Antibody Fv variants against a PH domain-containing protein from Nostocales

The target is a PH domain-containing protein from Nostocales, or possibly one domain of it: MVNEQHHFTSPEQQETEVWIDLMRERLKYLPNKLLAAEIEHYLKTIEENLHNQSLIDNCLYNIQILRLKSQQQPWIKLN

The starting Fv has heavy (HC) and light (LC) chains, each numbered sequentially: VH: QVQLVQSGAEVKKPGSSVKVSCKASGGTHGDDLISWVRQAPGQGLEYLGYILPDYGKINYNEKFKGRVTITADKSTSTAYMELSSLRSEDTAVYYCAREGLSFGPEPSERYVWGQGTMVTVSS VL: DVVMTQSPLSLPVTLGQPASISCRSSQSLLKSRRYEYLNWFQQRPGQSPRRLIYQVSKRDSGVPDRFSGSGSGTDFTLKISRVEAEDVGVYYCMQSTGSPYTFGQGTKLEIK

A model of the two together, with the target as the first chain:
């Protein structure tokens, strides 16, 4: 029987949801929009599978790989 | 362990500008948010704005109407806040603060404040 | 701007007794799902501020468990179960749900 009462989200799962929320805010400003969309795909996967740590870990690994590409962006002065 | 070290105290005349630096001694992370906050003598904290250096995002408190410029230099792990057209009411301690977003679903890492920079504006 | 209103602004407390500080926002701090980005900071005399509480009720690293936060929507509370001499200072709430981030006026905690 599938558990349909997700208001029983654990404290650990709540921290994961908040981290996703904070990452999404930052992604709005990532210059490489294709990269942002790829990262968002993994965030959505994590959000939909909070009980599956193995899947979460795989998603986090892939996000880390994608983030290394964005580390080559210089800090930008905005006019 | 990240520490934020700010530039030294400054005494300025009205109408001039001041630029305060904030160096992260442990380096910066790609998801860091660097905030600037001030505190006039005997008064509360007032938010000036923030920068997300790796995202090219800067947010300003509109109260300052373009007098504040926030920048950062990733190669030196240093953020800057410049306040122009100084007035006597700009006399305050200026703080930088760093909120790290750790990689992965963990609680936010440390929220770290610099030691503060006293800026005195006197005619 | 979201206005943050603290009460009381001055809070004399006897050592070992509880203390309670209220923070009210001019609009709901709920963002997107179910999370409110309400923070509490402590500023000891002569020091930089230090975050105590984030997300209404989560204690930051190294913060003693005598500090607790609660509330929702527009009404939030910081409690100290047993005040110690080192707790003297000014306490600020801050919202980071909306831009610009805004602070309450501060509550000065003193020992009677």
């Amino acid at each position: 029987m599938v558990n349909e009462q997700h208001h029983f989200t654990s404290p650990e799962q709540q921290e994961t949801e908040v981290w996703i929320d904070l990452m999404r805010e930052r992604l709005k400003y990532l210059p490489n929009k294709l990269l942002a969309a790829e990262i968002e795909h993994y965030l959505k996967t994590i959000e939909e599978n909070l009980h599956n740590q193995s899947l979460i870990d795989n998603c986090l690994y892939n996000i880390q790989i994608l983030r290394l590409k964005s580390q080559q962006q210089p800090w930008i002065k905005l006019n | 362990q990240v520490q934020l070290v700010q530039s030294g105290a400054e005494v300025k005349k009205p109408g001039s500008s001041v630029k305060v630096s904030c160096k992260a001694s442990g380096g910066t992370h790609g998801d860091d948010l660097i905030s600037w906050v001030r505190q006039a003598p005997g008064q509360g904290l007032e938010y000036l704005g923030y920068i997300l250096p790796d995202y090219g995002k800067i947010n300003y408190n509109e109260k300052f109407k373009g007098r504040v410029t926030i920048t950062a230099d990733k190669s030196t792990s240093t953020a800057y806040m410049e306040l122009s057209s100084l007035r006597s009411e700009d006399t305050a301690v200026y703080y930088c603060a760093r909120e790290g977003l750790s990689f992965g679903p963990e609680p936010s890492e440390r929220y770290v404040w610099g030691q503060g920079t006293m800026v005195t504006v006197s005619s | 701007d979201v206005v943050m209103t603290q009460s009381p602004l001055s809070l004399p407390v006897t050592l070992g007794q509880p203390a309670s500080i209220s923070c009210r926002s001019s609009q709901s701090l709920l963002k997107s799902r179910r999370y409110e980005y309400l923070n509490w900071f402590q500023q000891r005399p002569g020091q930089s501020p230090r975050r105590l509480i984030y997300q209404v009720s989560k204690r930051d690293s190294g913060v003693p468990d005598r500090f607790s936060g609660s509330g929702s929507g527009t009404d939030f509370t910081l409690k100290i179960s047993r005040v110690e001499a080192e707790d003297v200072g000014v306490y600020y709430c801050m919202q980071s749900t909306g831009s610009p981030y805004t602070f309450g006026q501060g509550t000065k905690l003193e020992i009677k």

All structures and binding outcomes described here are computed predictions, and none has been measured.

The first round makes the replacement LC Y35P in CDR-L1, which scores below the starting design. The tyrosine lies against target Gln14, Glu17 and Val18 and hydrogen bonds to Glu17. The variant cannot be placed reliably, but proline lacks both the aromatic ring and the hydroxyl, and may also distort the loop. The starting design remains the parent.

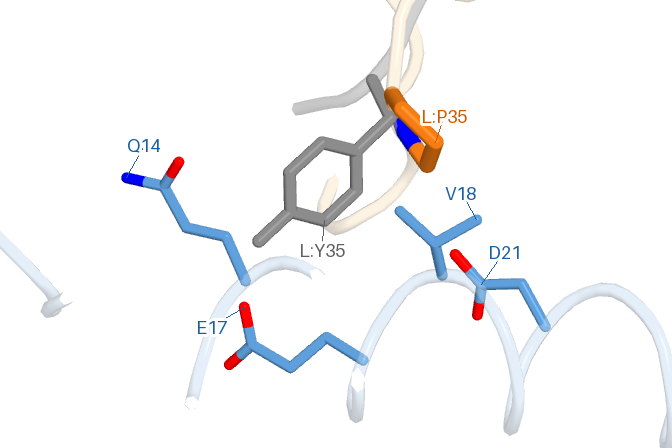
LC Y35P is shown with the old side chain in gray, the new one in orange and target Gln14, Glu17, Val18 and Asp21 in blue. The close-ups each come from a single predicted structure, whose polar contacts are dashed; the text goes by what most predictions agree on, which may be fewer bonds.

HC G30I, in CDR-H1, scores level with the parent and is not kept. The glycine has no stable partner, and isoleucine only grazes target Arg67 and Pro74, while HC Phe103 loses contact with target Leu60. The added side chain appears to bury too little surface to matter.

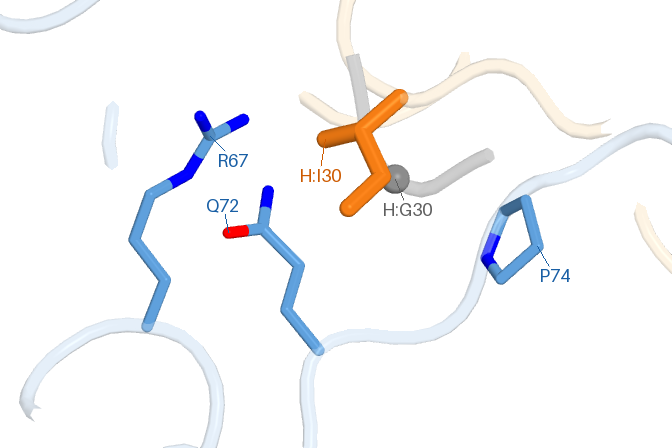
HC G30I is shown beside target Arg67, Gln72 and Pro74.

In CDR-L2, LC Q55K leaves predicted affinity about the same. Lysine retains the glutamine's contact with target Val18 and adds a hydrogen bond to Gln14 and a salt bridge to Glu15. The binder also shifts, pairing LC Arg33 with target Asp21 but breaking the bridge from LC Lys31 to target Glu25. Gains and costs may cancel, and the parent stands.

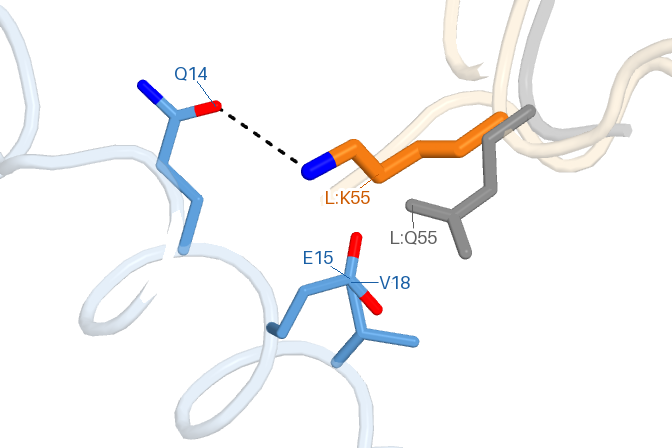
LC Q55K appears with target Gln14, Glu15 and Val18.

HC P105R, in CDR-H3, is expected to enhance affinity greatly. Proline rests against target Thr16 and Leu60, whereas arginine reaches Glu12 and Asp57 to form salt bridges and hydrogen bonds to Gln53. A long, positive side chain seems well suited to these acidic helical surfaces, enough to outweigh the loss of polar links from LC Lys31 to target Glu25 and from LC Tyr37 to target Asp21. This variant becomes the parent.

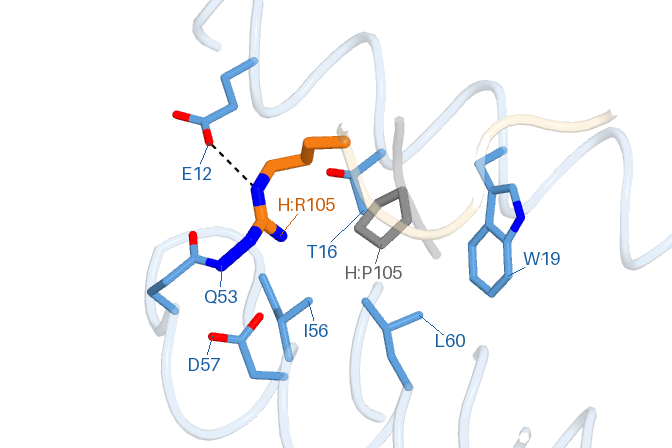
HC P105R is drawn among target Glu12, Thr16, Gln53, Asp57 and Leu60.

The next round, HC G27W in CDR-H1, scores far below the new parent and is discarded. The glycine only brushes target Leu78, and the variant has no dependable modelled position. Tryptophan may be too large for the site, or the loop may need a backbone conformation that favors glycine.

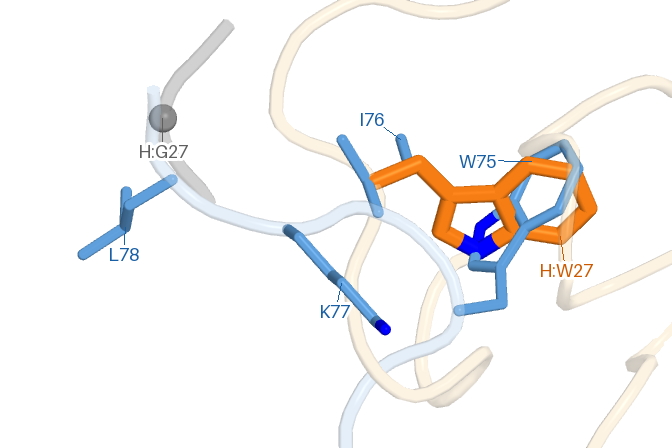
HC G27W is overlaid on the parent's pose near target Trp75, Ile76, Lys77 and Leu78.

A large reduction in affinity is also expected from HC E99K in CDR-H3, which is rejected. The glutamate makes no persistent target contact in this parent and the variant's placement is uncertain, so contacts do not explain the result. Reversing a charge at the base of the loop could disturb its conformation.

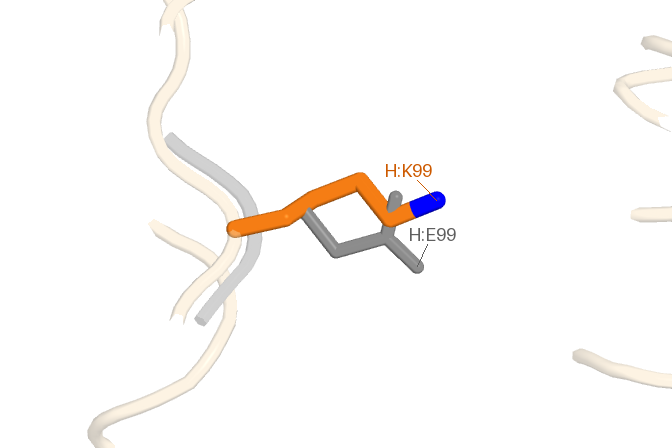
HC E99K is overlaid on the parent's pose, with no target residue near enough to draw.

LC K58H, in CDR-L2, scores below the parent and is set aside. Lysine forms a salt bridge with target Glu15, while the shorter, largely neutral histidine lies against Gln14. The binder shifts, recovering polar links to target Glu25 and Asp21 but giving up contacts with Val18, Trp75 and Ile76. Both the missing charge and the movement may contribute.

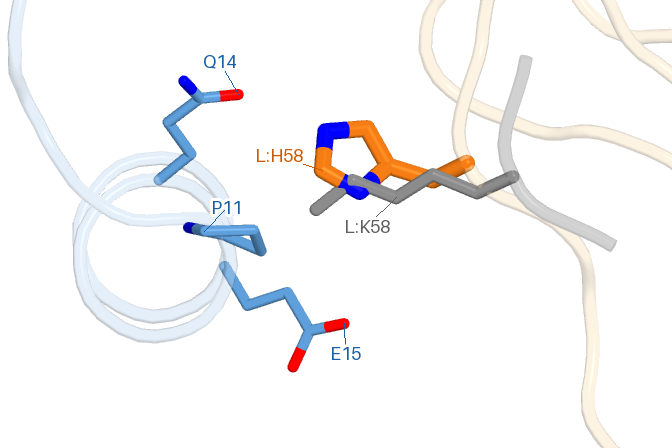
LC K58H is shown near target Pro11, Gln14 and Glu15.

Back in CDR-H3, HC F103V is expected to reduce affinity. Phenylalanine spans target Trp19, Leu60 and Gln64, but valine touches only Ile76, and other HC contacts with target Pro74, Trp75 and Ile76 disappear. A short, branched side chain probably cannot fill the space between the helices. The phenylalanine is retained.

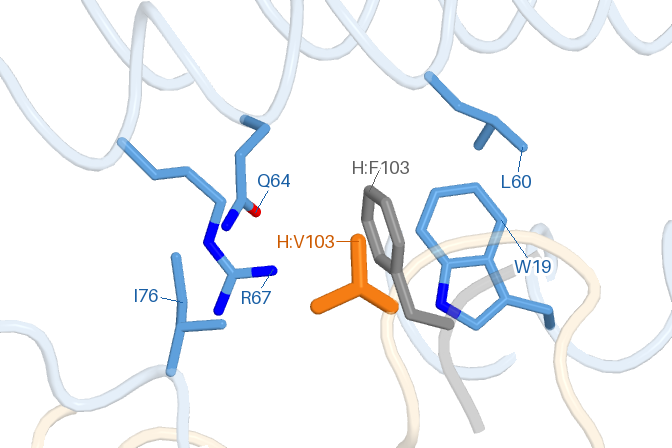
HC F103V appears with target Trp19, Leu60, Gln64, Arg67 and Ile76.

With HC E109I, in the same loop, the design scores far above the parent. Glutamate has no consistent partner, whereas isoleucine settles against target Glu15, Val18, Trp19 and Leu22 and makes a backbone hydrogen bond to Glu15. The likely benefit comes from covering a hydrophobic patch while removing a negative charge near an acidic residue. Elsewhere, HC Glu99 gains a salt bridge to target Arg26, although HC Asp54 leaves target Pro74 and Trp75. The replacement joins HC P105R in the parent.

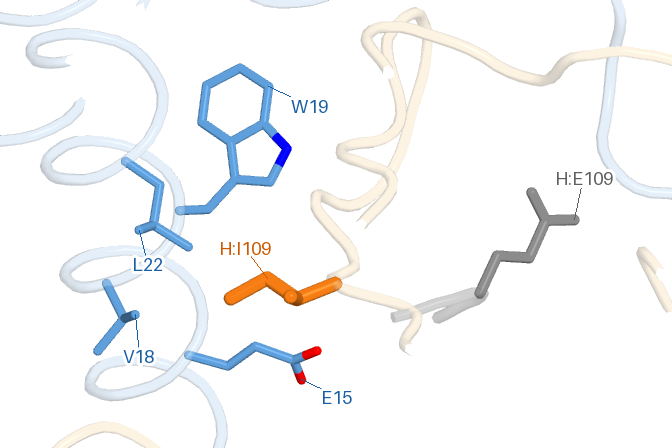
HC E109I is shown with target Glu15, Val18, Trp19 and Leu22, the earlier binder overlaid on the new pose.

HC Y50W, in CDR-H2, produces no clear change in predicted affinity and is not adopted. The larger ring turns a marginal contact with target Tyr29 into fuller packing. Other contacts rearrange, with LC Arg34 gaining a hydrogen bond to the backbone of target Glu17 and HC Ile109 losing its bond to target Glu15, so the effects may balance.

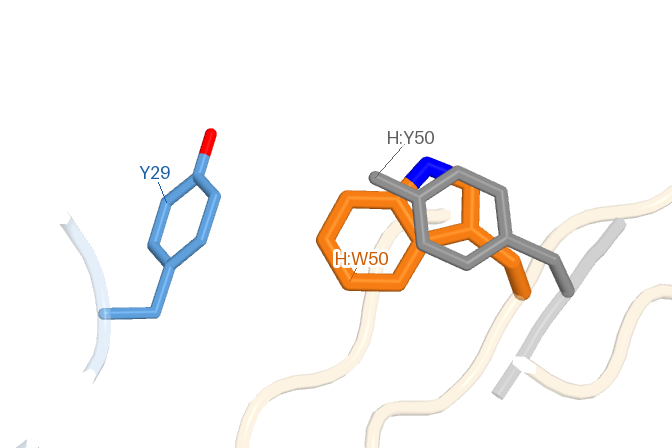
HC Y50W is drawn beside target Tyr29.

LC R34K, in CDR-L1, scores below the parent, which keeps its arginine. Both side chains form a salt bridge with target Glu17, and lysine also lies against that residue, so the contacts offer no evident cause. The broader hydrogen bonding of arginine's guanidinium group may suit the carboxylate better.

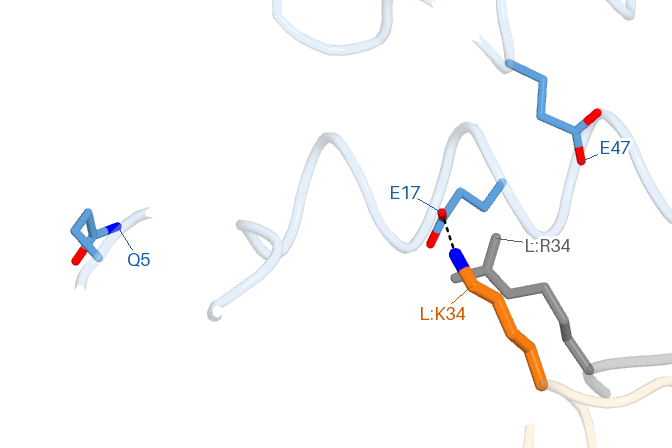
LC R34K appears with target Gln5, Glu17 and Glu47.

The round testing HC T28Y in CDR-H1 ends about even with the parent. Threonine only skims target Ile76, and tyrosine finds no lasting contact. As the binder shifts, target Arg67 gains a backbone hydrogen bond from HC Gly30 and loses its packing with HC Phe103. The position appears peripheral, and the threonine stays.

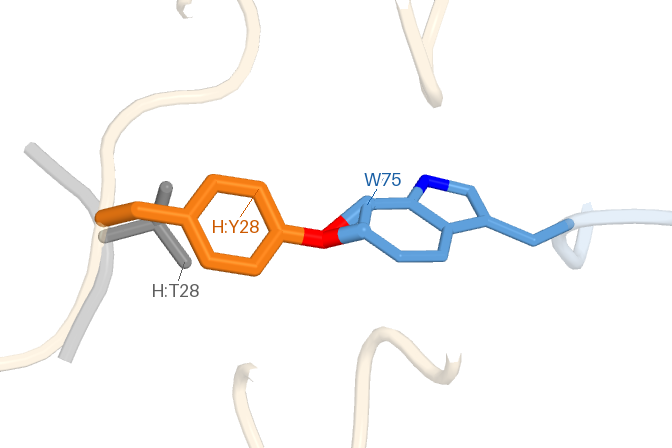
HC T28Y is shown near target Trp75.

HC E106K, in CDR-H3, is expected to enhance affinity. Glutamate sits at the fringe of target Gln53, Asp57 and Leu60, while lysine lies against Glu12. Although the lysine forms no salt bridge, the charge reversal plausibly relieves repulsion in this acidic region. Salt bridges also appear from HC Asp31 to target Arg26 and from HC Asp54 to target Arg67, along with a backbone hydrogen bond between HC Arg105 and target Gln53. The variant becomes the parent.

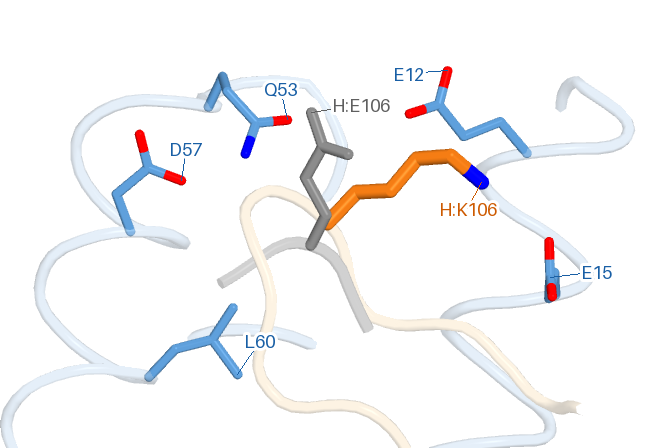
HC E106K is drawn among target Glu12, Glu15, Gln53, Asp57 and Leu60.

HC F103L, also in CDR-H3, scores on a par with this parent and is not carried forward. Phenylalanine here contacts target Trp19, Met23, Ile63, Gln64 and Arg67, of which leucine keeps only Gln64. New contacts from HC His29 to target Gln64 and Leu68 may compensate. Leucine reaches farther than valine, which could explain its tolerance, though the two are tested in different parents.

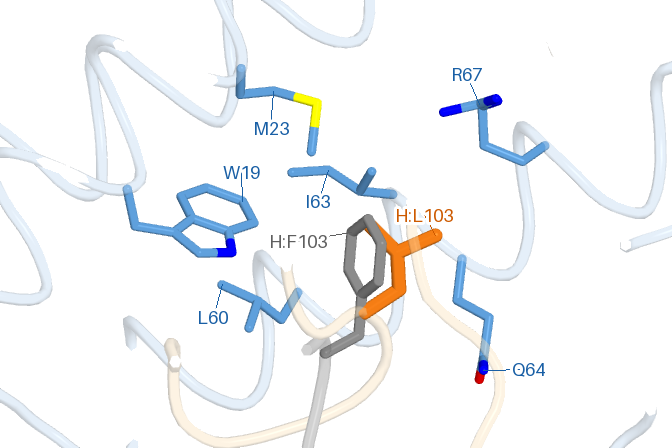
HC F103L appears with target Trp19, Met23, Ile63, Gln64 and Arg67.

Reduced affinity is expected for the nearby HC L101I, so the parent is unchanged. Both isomers contact target Trp19, Leu22, Met23 and Arg26, but the salt bridges and backbone hydrogen bond that accompanied HC E106K are lost. Branching closer to the backbone may alter how the loop sits and disturb these other interactions.

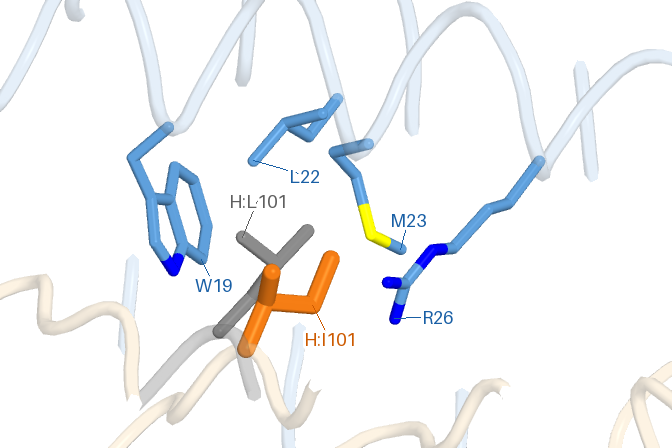
HC L101I is shown against target Trp19, Leu22, Met23 and Arg26.

HC P107I, in CDR-H3, scores about the same as the parent and is not retained. Either residue covers target Thr16, Trp19 and Leu60, which suggests that nonpolar bulk matters more here than proline's rigidity. HC Pro53 loses contact with target Trp75, and HC Arg105 its backbone bond to target Gln53, at no apparent cost.

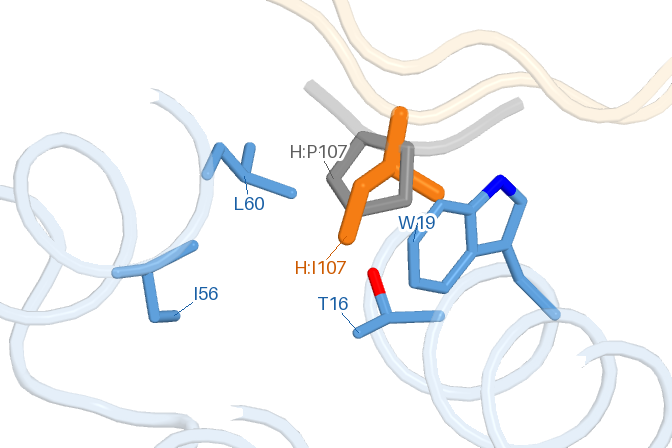
HC P107I is drawn with target Thr16, Trp19, Ile56 and Leu60.

The best design overall combines HC P105R, E106K and E109I and scores far above the starting Fv: VH: QVQLVQSGAEVKKPGSSVKVSCKASGGTHGDDLISWVRQAPGQGLEYLGYILPDYGKINYNEKFKGRVTITADKSTSTAYMELSSLRSEDTAVYYCAREGLSFGRKPSIRYVWGQGTMVTVSS VL: DVVMTQSPLSLPVTLGQPASISCRSSQSLLKSRRYEYLNWFQQRPGQSPRRLIYQVSKRDSGVPDRFSGSGSGTDFTLKISRVEAEDVGVYYCMQSTGSPYTFGQGTKLEIK

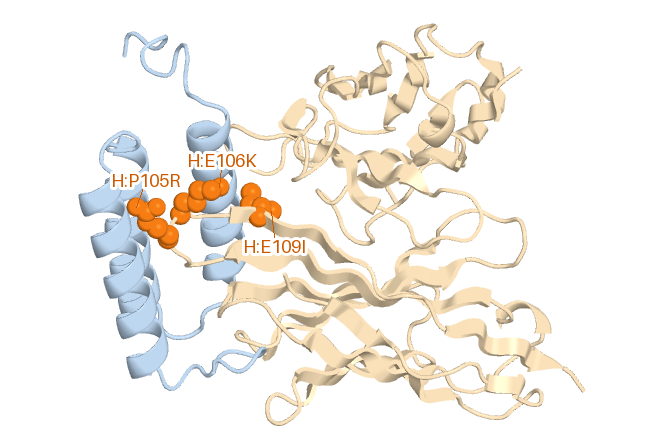
The final complex is shown with the target in pale blue, the binder in pale orange and the side chains that differ from the start as orange spheres.

The predictions favor a CDR-H3 that combines nonpolar packing with well-placed positive charge. The surface around target Trp19 suits leucine at HC 101, phenylalanine or leucine at HC 103, proline or isoleucine at HC 107, and isoleucine at HC 109. The acidic region around target Glu12 and Asp57 favors arginine at HC 105 and lysine at HC 106, perhaps through overall charge, since the arginine's salt bridges do not persist in the final model. Along target Gln14 to Asp21, the preferred residues are LC Arg34, LC Tyr35 and LC Lys58. In the modelled complex, HC Asp31, HC Asp54 and HC Glu99 supply negative charge to target Arg26 or Arg67, while CDR-H1, CDR-H2 and the HC framework surround target Trp75.

The predictions argue against proline at LC 35, tryptophan at HC 27, lysine at HC 99, and side chains branched near the backbone at HC 101 or 103. Extra bulk at HC 28, 30 or 50 brings no expected gain in affinity.